The target is a nuclear transport factor 2 family protein from Pseudomonadota.

Target sequence: MADNSGQAAAAAIREVVRDYVEGMVFADEKRLRRAFHPDCKVIGHYQGDLEWLGFEDFVAAVLAGGAAEEGSQATWEIQALDVTGDSAAVKVLDDYLDMRFTDYLSLLRTDAGWVIVNKLYYLHS

Starting binder: DERDDRAMRYAARRLARRARRLIRNGGRSEEARRILREILRAMRNGESFDDVVRMLRDLIRRLRSQ

The two are predicted to dock like this:
């Protein structure tokens, strides 16, 4: 029989990922702050340059970029989700500002719920 | 050296890429290309990233309203 606590963790993590992607696409600060640990880093290469942002810089940048138009839908798909105890890794394919990214997310379970503690991304051509 | 400068630069770079792709894919007028070039020149010449972000968002809005 499948582990009920593992199924509950996966469901909770999927909701955290939804808060992240939809929060980013629709510039929803509350959803972003719910999804992320405040010490989270956002890391990746952008057009040949290393980016290494703290969470507050990431939120400010998302808000500055603006929300998708009303009626839009966020496009995203979890490609892998692996939970071990209070740690998890997620691979997500998502679209943002008409660009396609693969995100590797690290998550921890806290007293307040699961939160993303690191985002490592790859920008697809 | 401020957090806001990093955030605005991050946003400007992504919006510039989006604008460039919208122009390339949409077959837009030379006017749209000129406007983007002017914005990118302003950014290189030290205009505030806040102003650059505003100009790019305005351009993208116009490109999408077609």
């Amino acid at each position: 029989m499948a582990d009920n606590s593992g199924q509950a963790a996966a469901a909770a993590i999927r909701e955290v990922v939804r808060d992240y992607v939809e929060g980013m696409v629709f510039a929803d600060e509350k959803r972003l702050r719910r999804a992320f640990h405040p010490d989270c880093k956002v890391i990746g290469h952008y057009q040949g340059d290393l980016e290494w942002l703290g969470f507050e810089d990431f939120v400010a940048a998302v808000l500055a970029g603006g929300a998708a138009e009303e009626g839009s839908q966020a496009t995203w798909e979890i490609q892998a989700l692996d939970v071990t105890g209070d740690s998890a890794a997620v691979k997500v394919l998502d679209d943002y500002l008409d660009m396609r990214f693969t995100d590797y997310l690290s998550l921890l379970r806290t007293d307040a719920g699961w939160v993303i503690v690191n985002k490592l991304y790859y920008l697809h051509s | 050296d401020e957090r806001d400068d990093r955030a605005m630069r991050y946003a400007a770079r992504r919006l510039a890429r989006r604008a460039r792709r919208l122009i390339r894919n949409g077959g837009r007028s030379e006017e749209a290309r000129r406007i983007l070039r002017e914005i990118l020149r302003a950014m290189r010449n030290g205009e505030s990233f806040d102003d650059v972000v505003r100009m790019l968002r305005d351009l993208i809005r116009r490109l999408r309203s077609q």

All structures and outcomes here are computed predictions, plausible but not checked by experiment.

## Candidate 1: R3K+R13S

With R3K+R13S, predicted affinity decreases sharply from the starting design, which stays the current lead. Binder Arg3 lies against target Glu56 and Asp57, while Arg13, on the binder's first helix, hydrogen-bonds to target Tyr46 and forms salt bridges with Asp49 and Glu51. A short, neutral serine cannot make those bridges, but the candidate has no reliable pose and either replacement could contribute.

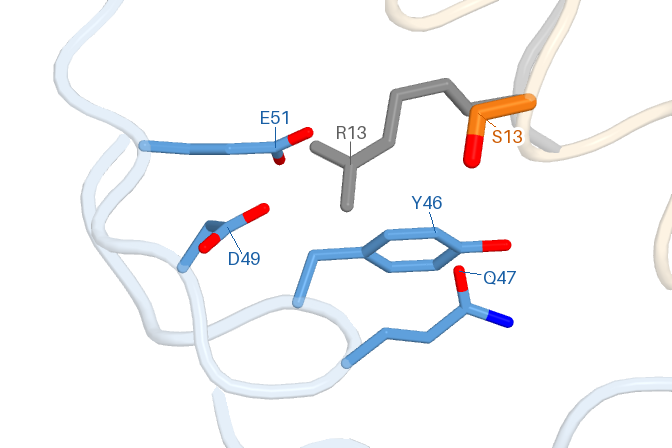
R13S overlaid on the earlier pose, with the old side chain gray, the new one orange, and target Tyr46, Asp49 and Glu51 blue. In every panel, a dashed line is a polar contact in that particular model; some don't hold up in repeat predictions, and the text doesn't count them.

## Candidate 2: R13L+R17I

R13L+R17I decreases predicted affinity. In the current lead, binder Arg17 rests on target Met99 and Leu123, one helical turn from Arg13. The new contacts are uncertain, though a plausible cost is that leucine offers no charge to target Asp49 and Glu51.

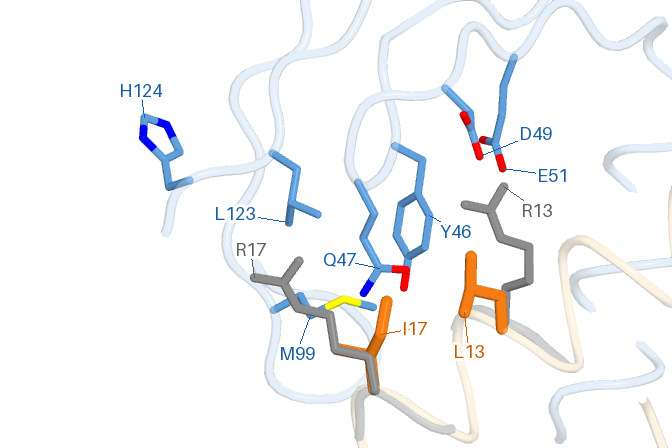
R13L+R17I overlaid on the earlier pose, near target Tyr46, Asp49, Glu51 and Met99.

## Candidate 3: Y10R+L15I+R17M

Y10R+L15I+R17M brings a large decrease in predicted affinity. Binder Tyr10 normally covers target Glu51, Leu53 and Ala61, whereas binder Leu15 only grazes target Gly65 and Leu97. Exchanging a ring for a charge over that partly nonpolar surface may hurt, but with three replacements and no dependable pose, the cause stays open.

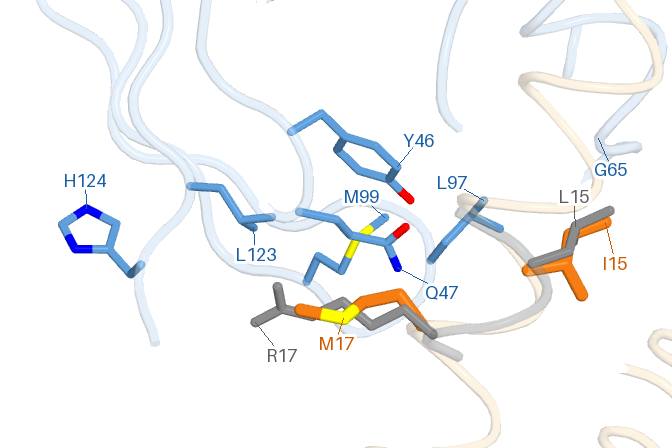
L15I and R17M with target Gly65, Leu97, Met99 and Leu123.

## Candidate 4: A7V

For A7V, predicted affinity decreases steeply. Binder Ala7 sits against Asp57, Ala60 and Ala61 on a target helix, and the valine version cannot be placed with confidence. The two helices probably approach too closely here to accept a branched side chain.

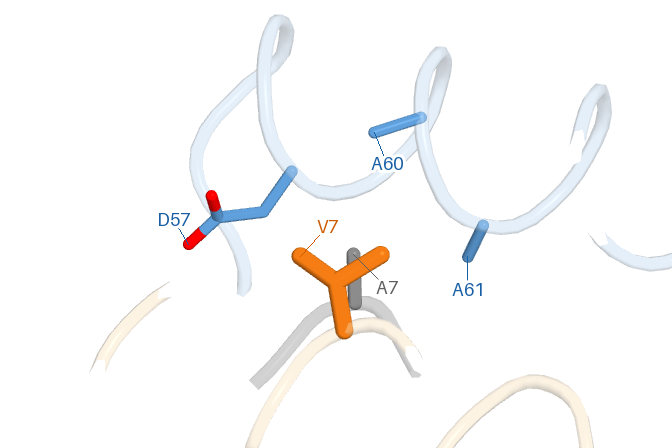
A7V facing target Asp57, Ala60 and Ala61.

## Candidate 5: R3W

R3W lowers predicted affinity. Arg3, in a binder loop, touches the acidic target residues Glu56 and Asp57. A bulky indole may suit that polar surface less well than a flexible arginine does, although there is no trustworthy pose to confirm it.

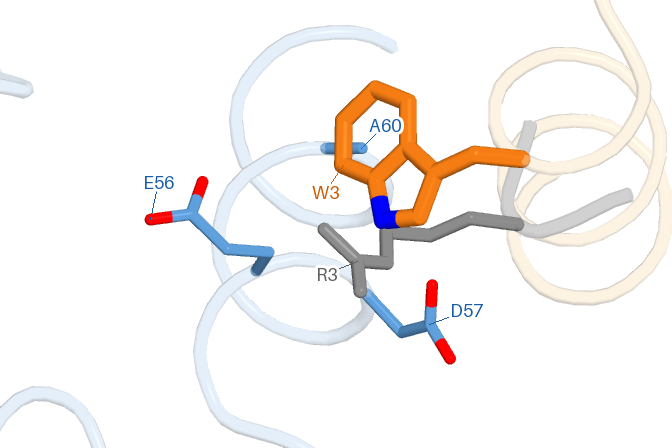
R3W beside target Glu56, Asp57 and Ala60.

## Candidate 6: A7K

With A7K, predicted affinity decreases. Lysine could in principle pair with target Asp57, which the binder's alanine touches, yet no clear binding arrangement emerges. Crowding would explain both this result and the larger loss with valine, since a flexible lysine can more easily bend away.

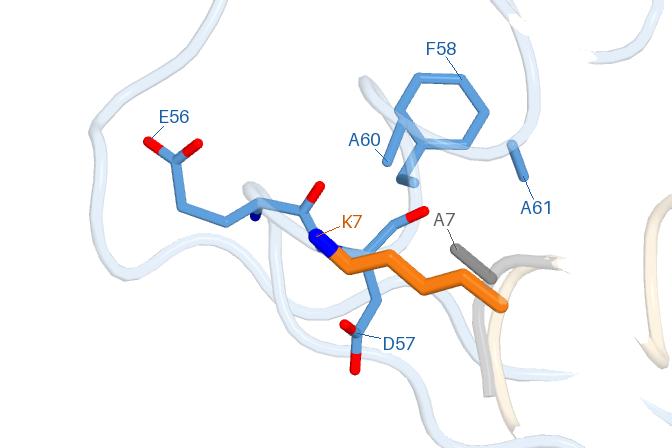
A7K overlaid on the earlier pose, near target Asp57, Ala60 and Ala61.

## Candidate 7: R14M+V53S+R57W

R14M+V53S+R57W greatly decreases predicted affinity. Binder Arg14 lies against target Tyr46 and Met99, pairs with Glu51 and hydrogen-bonds to Tyr121. On the binder's third helix, Val53 brushes target Ala64, and Arg57 hydrogen-bonds to that residue's backbone. Losing the arginines' polar contacts is a reasonable explanation, but the new pose is uncertain and the effects cannot be separated.

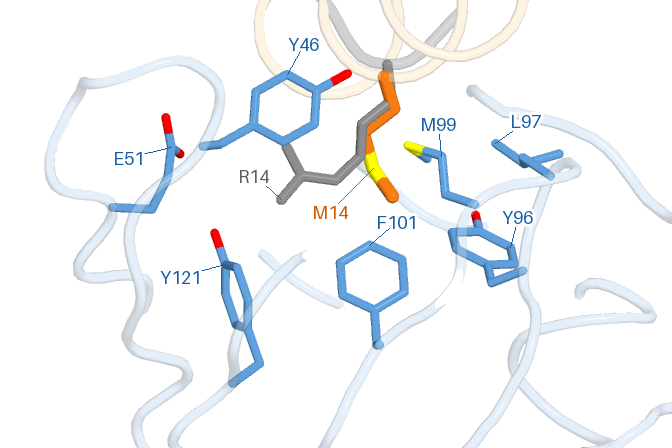
R14M among target Tyr46, Glu51, Met99 and Tyr121.

## Candidate 8: R18Y

R18Y greatly increases predicted affinity, and this candidate becomes the current lead. Binder Arg18 contacts Leu97 and Asp98 in a target loop, forming a salt bridge with the latter. Tyrosine gives up the bridge but still lies against both, suggesting that a broad ring serves this loop better than a charge. Elsewhere, binder Leu15 takes over from binder Arg57 in packing against target Gly65.

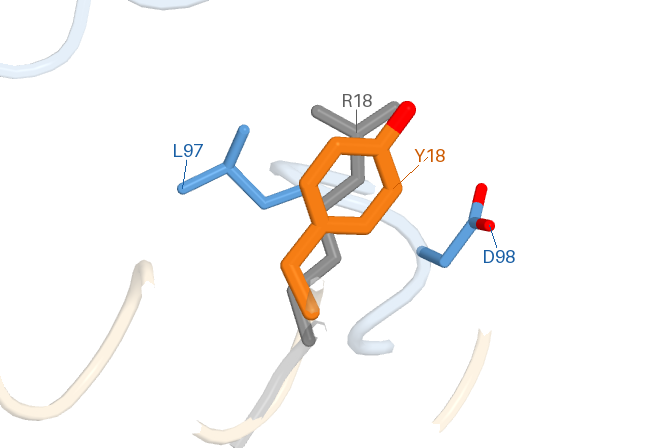
R18Y beside target Leu97 and Asp98.

## Candidate 9: R13W+R17Q+Y18T

With R13W+R17Q+Y18T, predicted affinity decreases sharply. The binder adopts a different pose: position 13 moves from target Tyr46 and Asp49 to Ala61 and Ala64, and position 17 from target Met99 and Leu123 to Leu53 and Asp57. Binder Thr18 only skims target Leu50 and Glu51. Replacing several anchors at once probably removes what holds the helix in place.

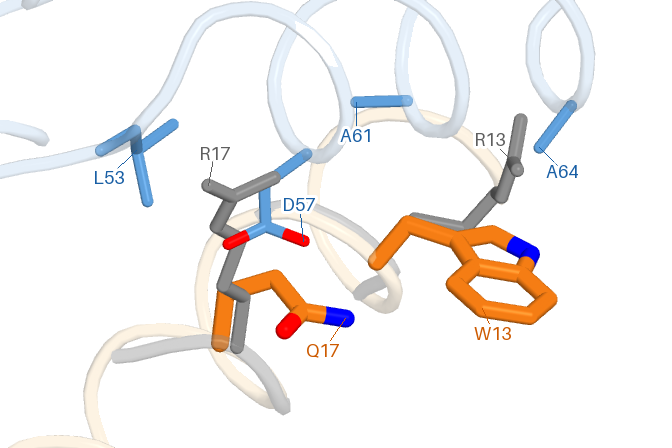
R13W and R17Q with the old binder overlaid on the new pose, near target Leu53, Asp57, Ala61 and Ala64.

## Candidate 10: R3P+R6P+G26R

R3P+R6P+G26R increases predicted affinity, so all three join Tyr18 in the current lead. Binder Pro3 makes no lasting target contact, and Pro6 loses the arginine's salt bridge to target Asp57. Binder position 26, previously out of contact, now forms a salt bridge with target Glu69. Binder Arg64 gives up its own bridge to Glu69 and hydrogen-bonds to the backbone of target Ala67. The new pairing or a stiffer N-terminus could help, but no replacement is tested alone.

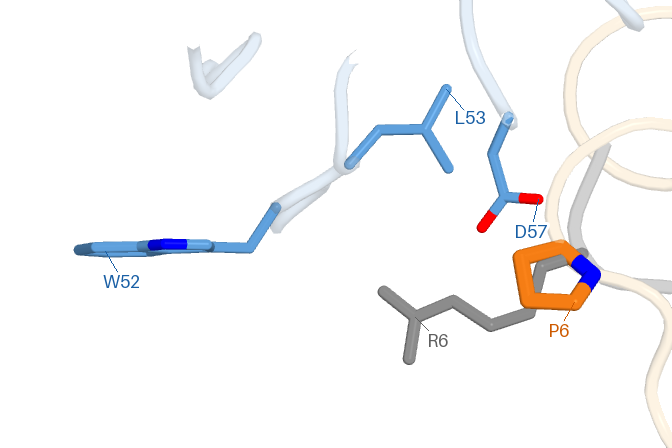
R6P near target Trp52, Leu53 and Asp57.

## Candidate 11: Y10L

Y10L causes a large decrease in predicted affinity. Binder Tyr10 spans target Glu51, Leu53, Phe58 and Ala61, while leucine reaches only Glu51 and Ala61. Binder Arg14 also loses its hydrogen bond to target Tyr121. The ring appears both to cover a hydrophobic patch and to support the neighbouring polar network.

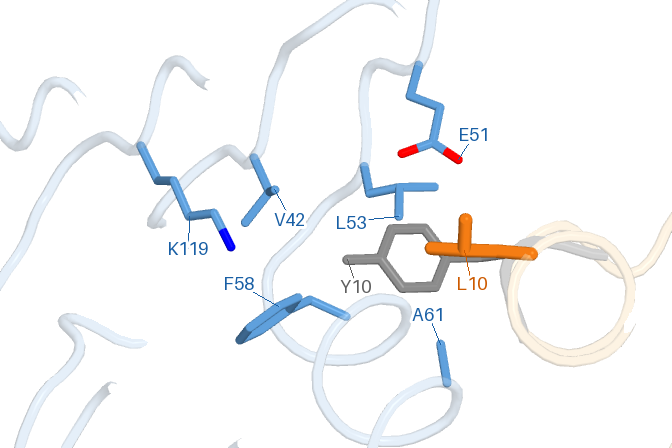
Y10L with target Glu51, Leu53, Phe58 and Ala61.

## Candidate 12: R13K+R17N+F49Y

R13K+R17N+F49Y leaves predicted affinity about unchanged and is not carried forward. Binder Lys13 retains the salt bridge to target Asp49, along with packing and its own backbone hydrogen bond to target Tyr46, though the bond to that tyrosine's backbone goes. Binder Asn17 still touches target Met99, binder position 49 stays off the interface, and binder Arg9 loses a bridge to Asp49. Lysine seems to do much of arginine's job at position 13.

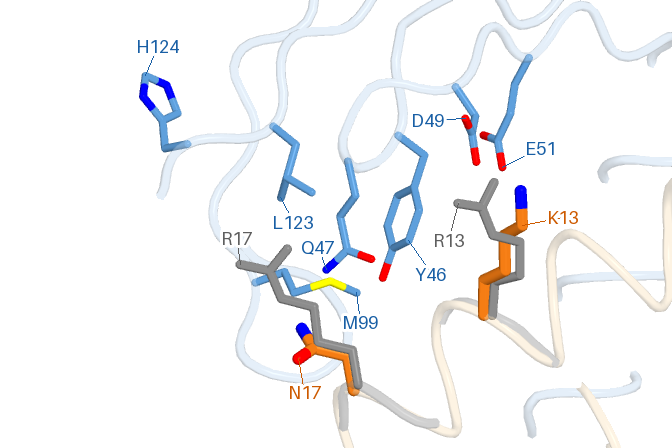
R13K and R17N near target Tyr46, Asp49, Glu51 and Met99.

## Candidate 13: L15F

For L15F, predicted affinity decreases steeply. Binder Leu15 rests on target Gly65, where the lack of a side chain means direct contact with the backbone. A larger, rigid ring may not fit, although the pose is too uncertain to show a clash.

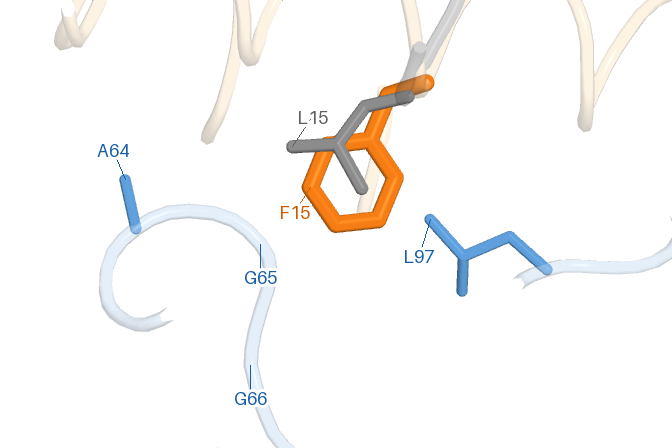
L15F facing target Ala64, Gly65 and Leu97.

## Candidate 14: R17F+R57T

With R17F+R57T, predicted affinity increases, and both enter the current lead. Binder Phe17 keeps the arginine's contact with target Met99 and adds Asp98, while binder Thr57 loses the hydrogen bond to target Ala64 and the contact with Gly65. Binder Arg13 gains a salt bridge to target Glu51, and binder Arg14 reaches target Tyr96. In exchange, binder Ala7 leaves target Ala60 and Ala61, and binder Arg9 loses target Asp49. A second ring on the target loop may drive the gain, but Thr57 could share the credit.

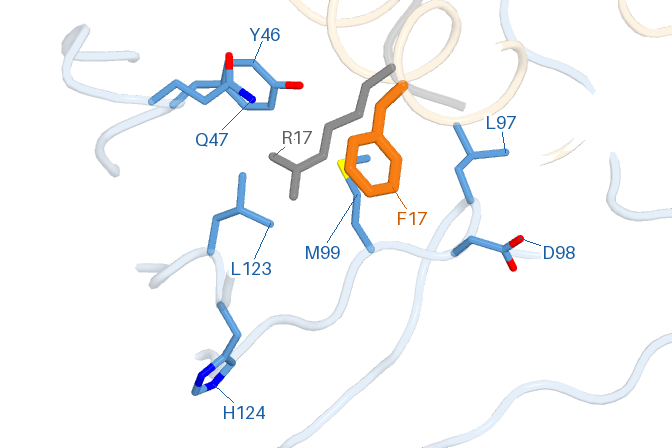
R17F beside target Leu97, Asp98 and Met99.

## Candidate 15: R14M

R14M alone sharply decreases predicted affinity. Binder Arg14 nestles among target Tyr46, Tyr96 and Met99 while bonding to Glu51 and Tyr121, and no convincing pose survives its replacement. Methionine can mimic arginine's nonpolar stem but not its charged tip, so the polar bonds are probably what matters.

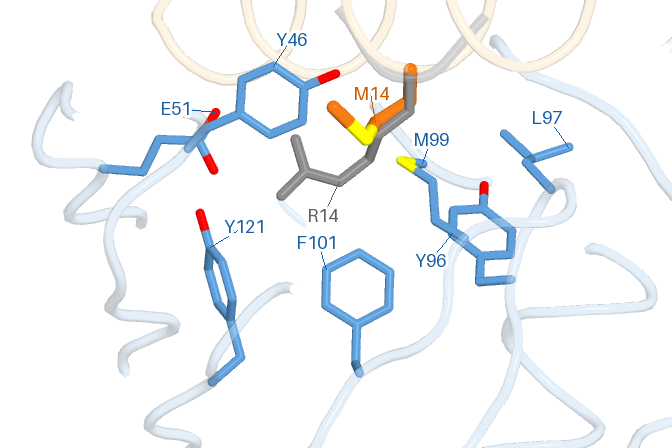
R14M overlaid on the earlier pose, among target Tyr46, Glu51, Tyr96 and Tyr121.

## Candidate 16: F17N

F17N decreases predicted affinity. Binder Asn17 keeps target Met99 but loses Asp98. Binder Arg13 also trades its bridge to target Glu51 for added contact with Tyr46 and Asp49, and binder Ala7 regains target Ala61. This single replacement supports a role for the phenyl ring, probably through wider coverage of the loop.

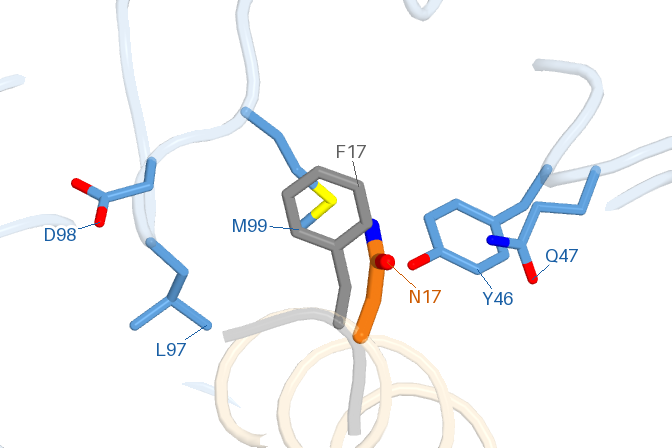
F17N near target Leu97, Asp98 and Met99.

## Candidate 17: R21H

R21H produces a large decrease in predicted affinity. Binder Arg21 hardly reaches target Asp98, whereas histidine lies against it and forms a hydrogen bond. The contacts do not explain the loss.

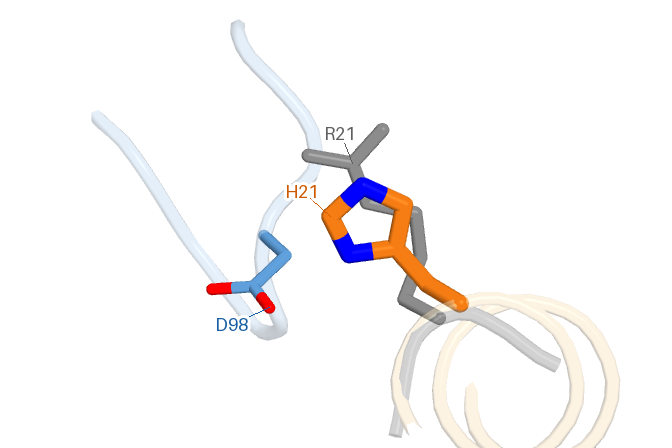
R21H beside target Asp98.

## The resulting design

The best design is candidate 14, which carries R3P+R6P+R17F+R18Y+G26R+R57T. Its modelled interface is confident, and its predicted affinity is far above that of the start.

Final binder: DEPDDPAMRYAARRLAFYARRLIRNRGRSEEARRILREILRAMRNGESFDDVVRMLTDLIRRLRSQ

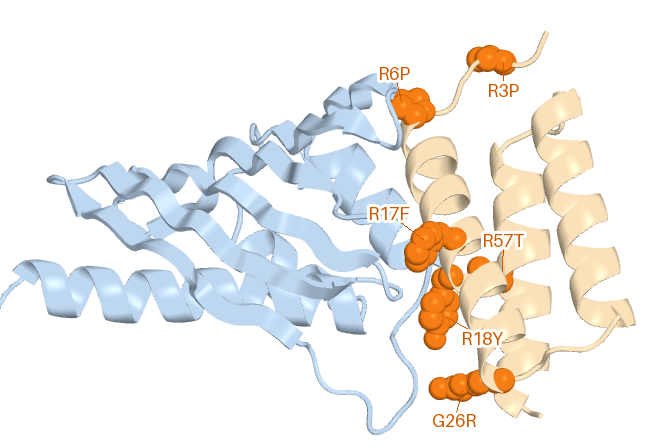
The final complex, with the target pale blue, the binder pale orange and side chains that differ from the start as orange spheres.

## What this target wants

The predictions favor an interface carried mainly by the binder's first helix. At its centre, they favor tyrosine at position 10 over target Leu53 and Phe58, and arginine at 14 for target Glu51 and Tyr121. Position 13 appears to need a positive charge beside target Tyr46 and Asp49, with lysine tolerated in one combination. Aromatic rings at binder positions 17 and 18 suit the target loop from Leu97 to Met99. Arginine at 26, facing target Glu69, is favored together with prolines at 3 and 6.

The predictions argue against enlarging binder Ala7 or Leu15, both close to the target helix, and against removing the ring at 10 or the charge at 13 or 14. Tryptophan at binder position 3 and histidine at 21 are also disfavored, the latter despite adding a hydrogen bond.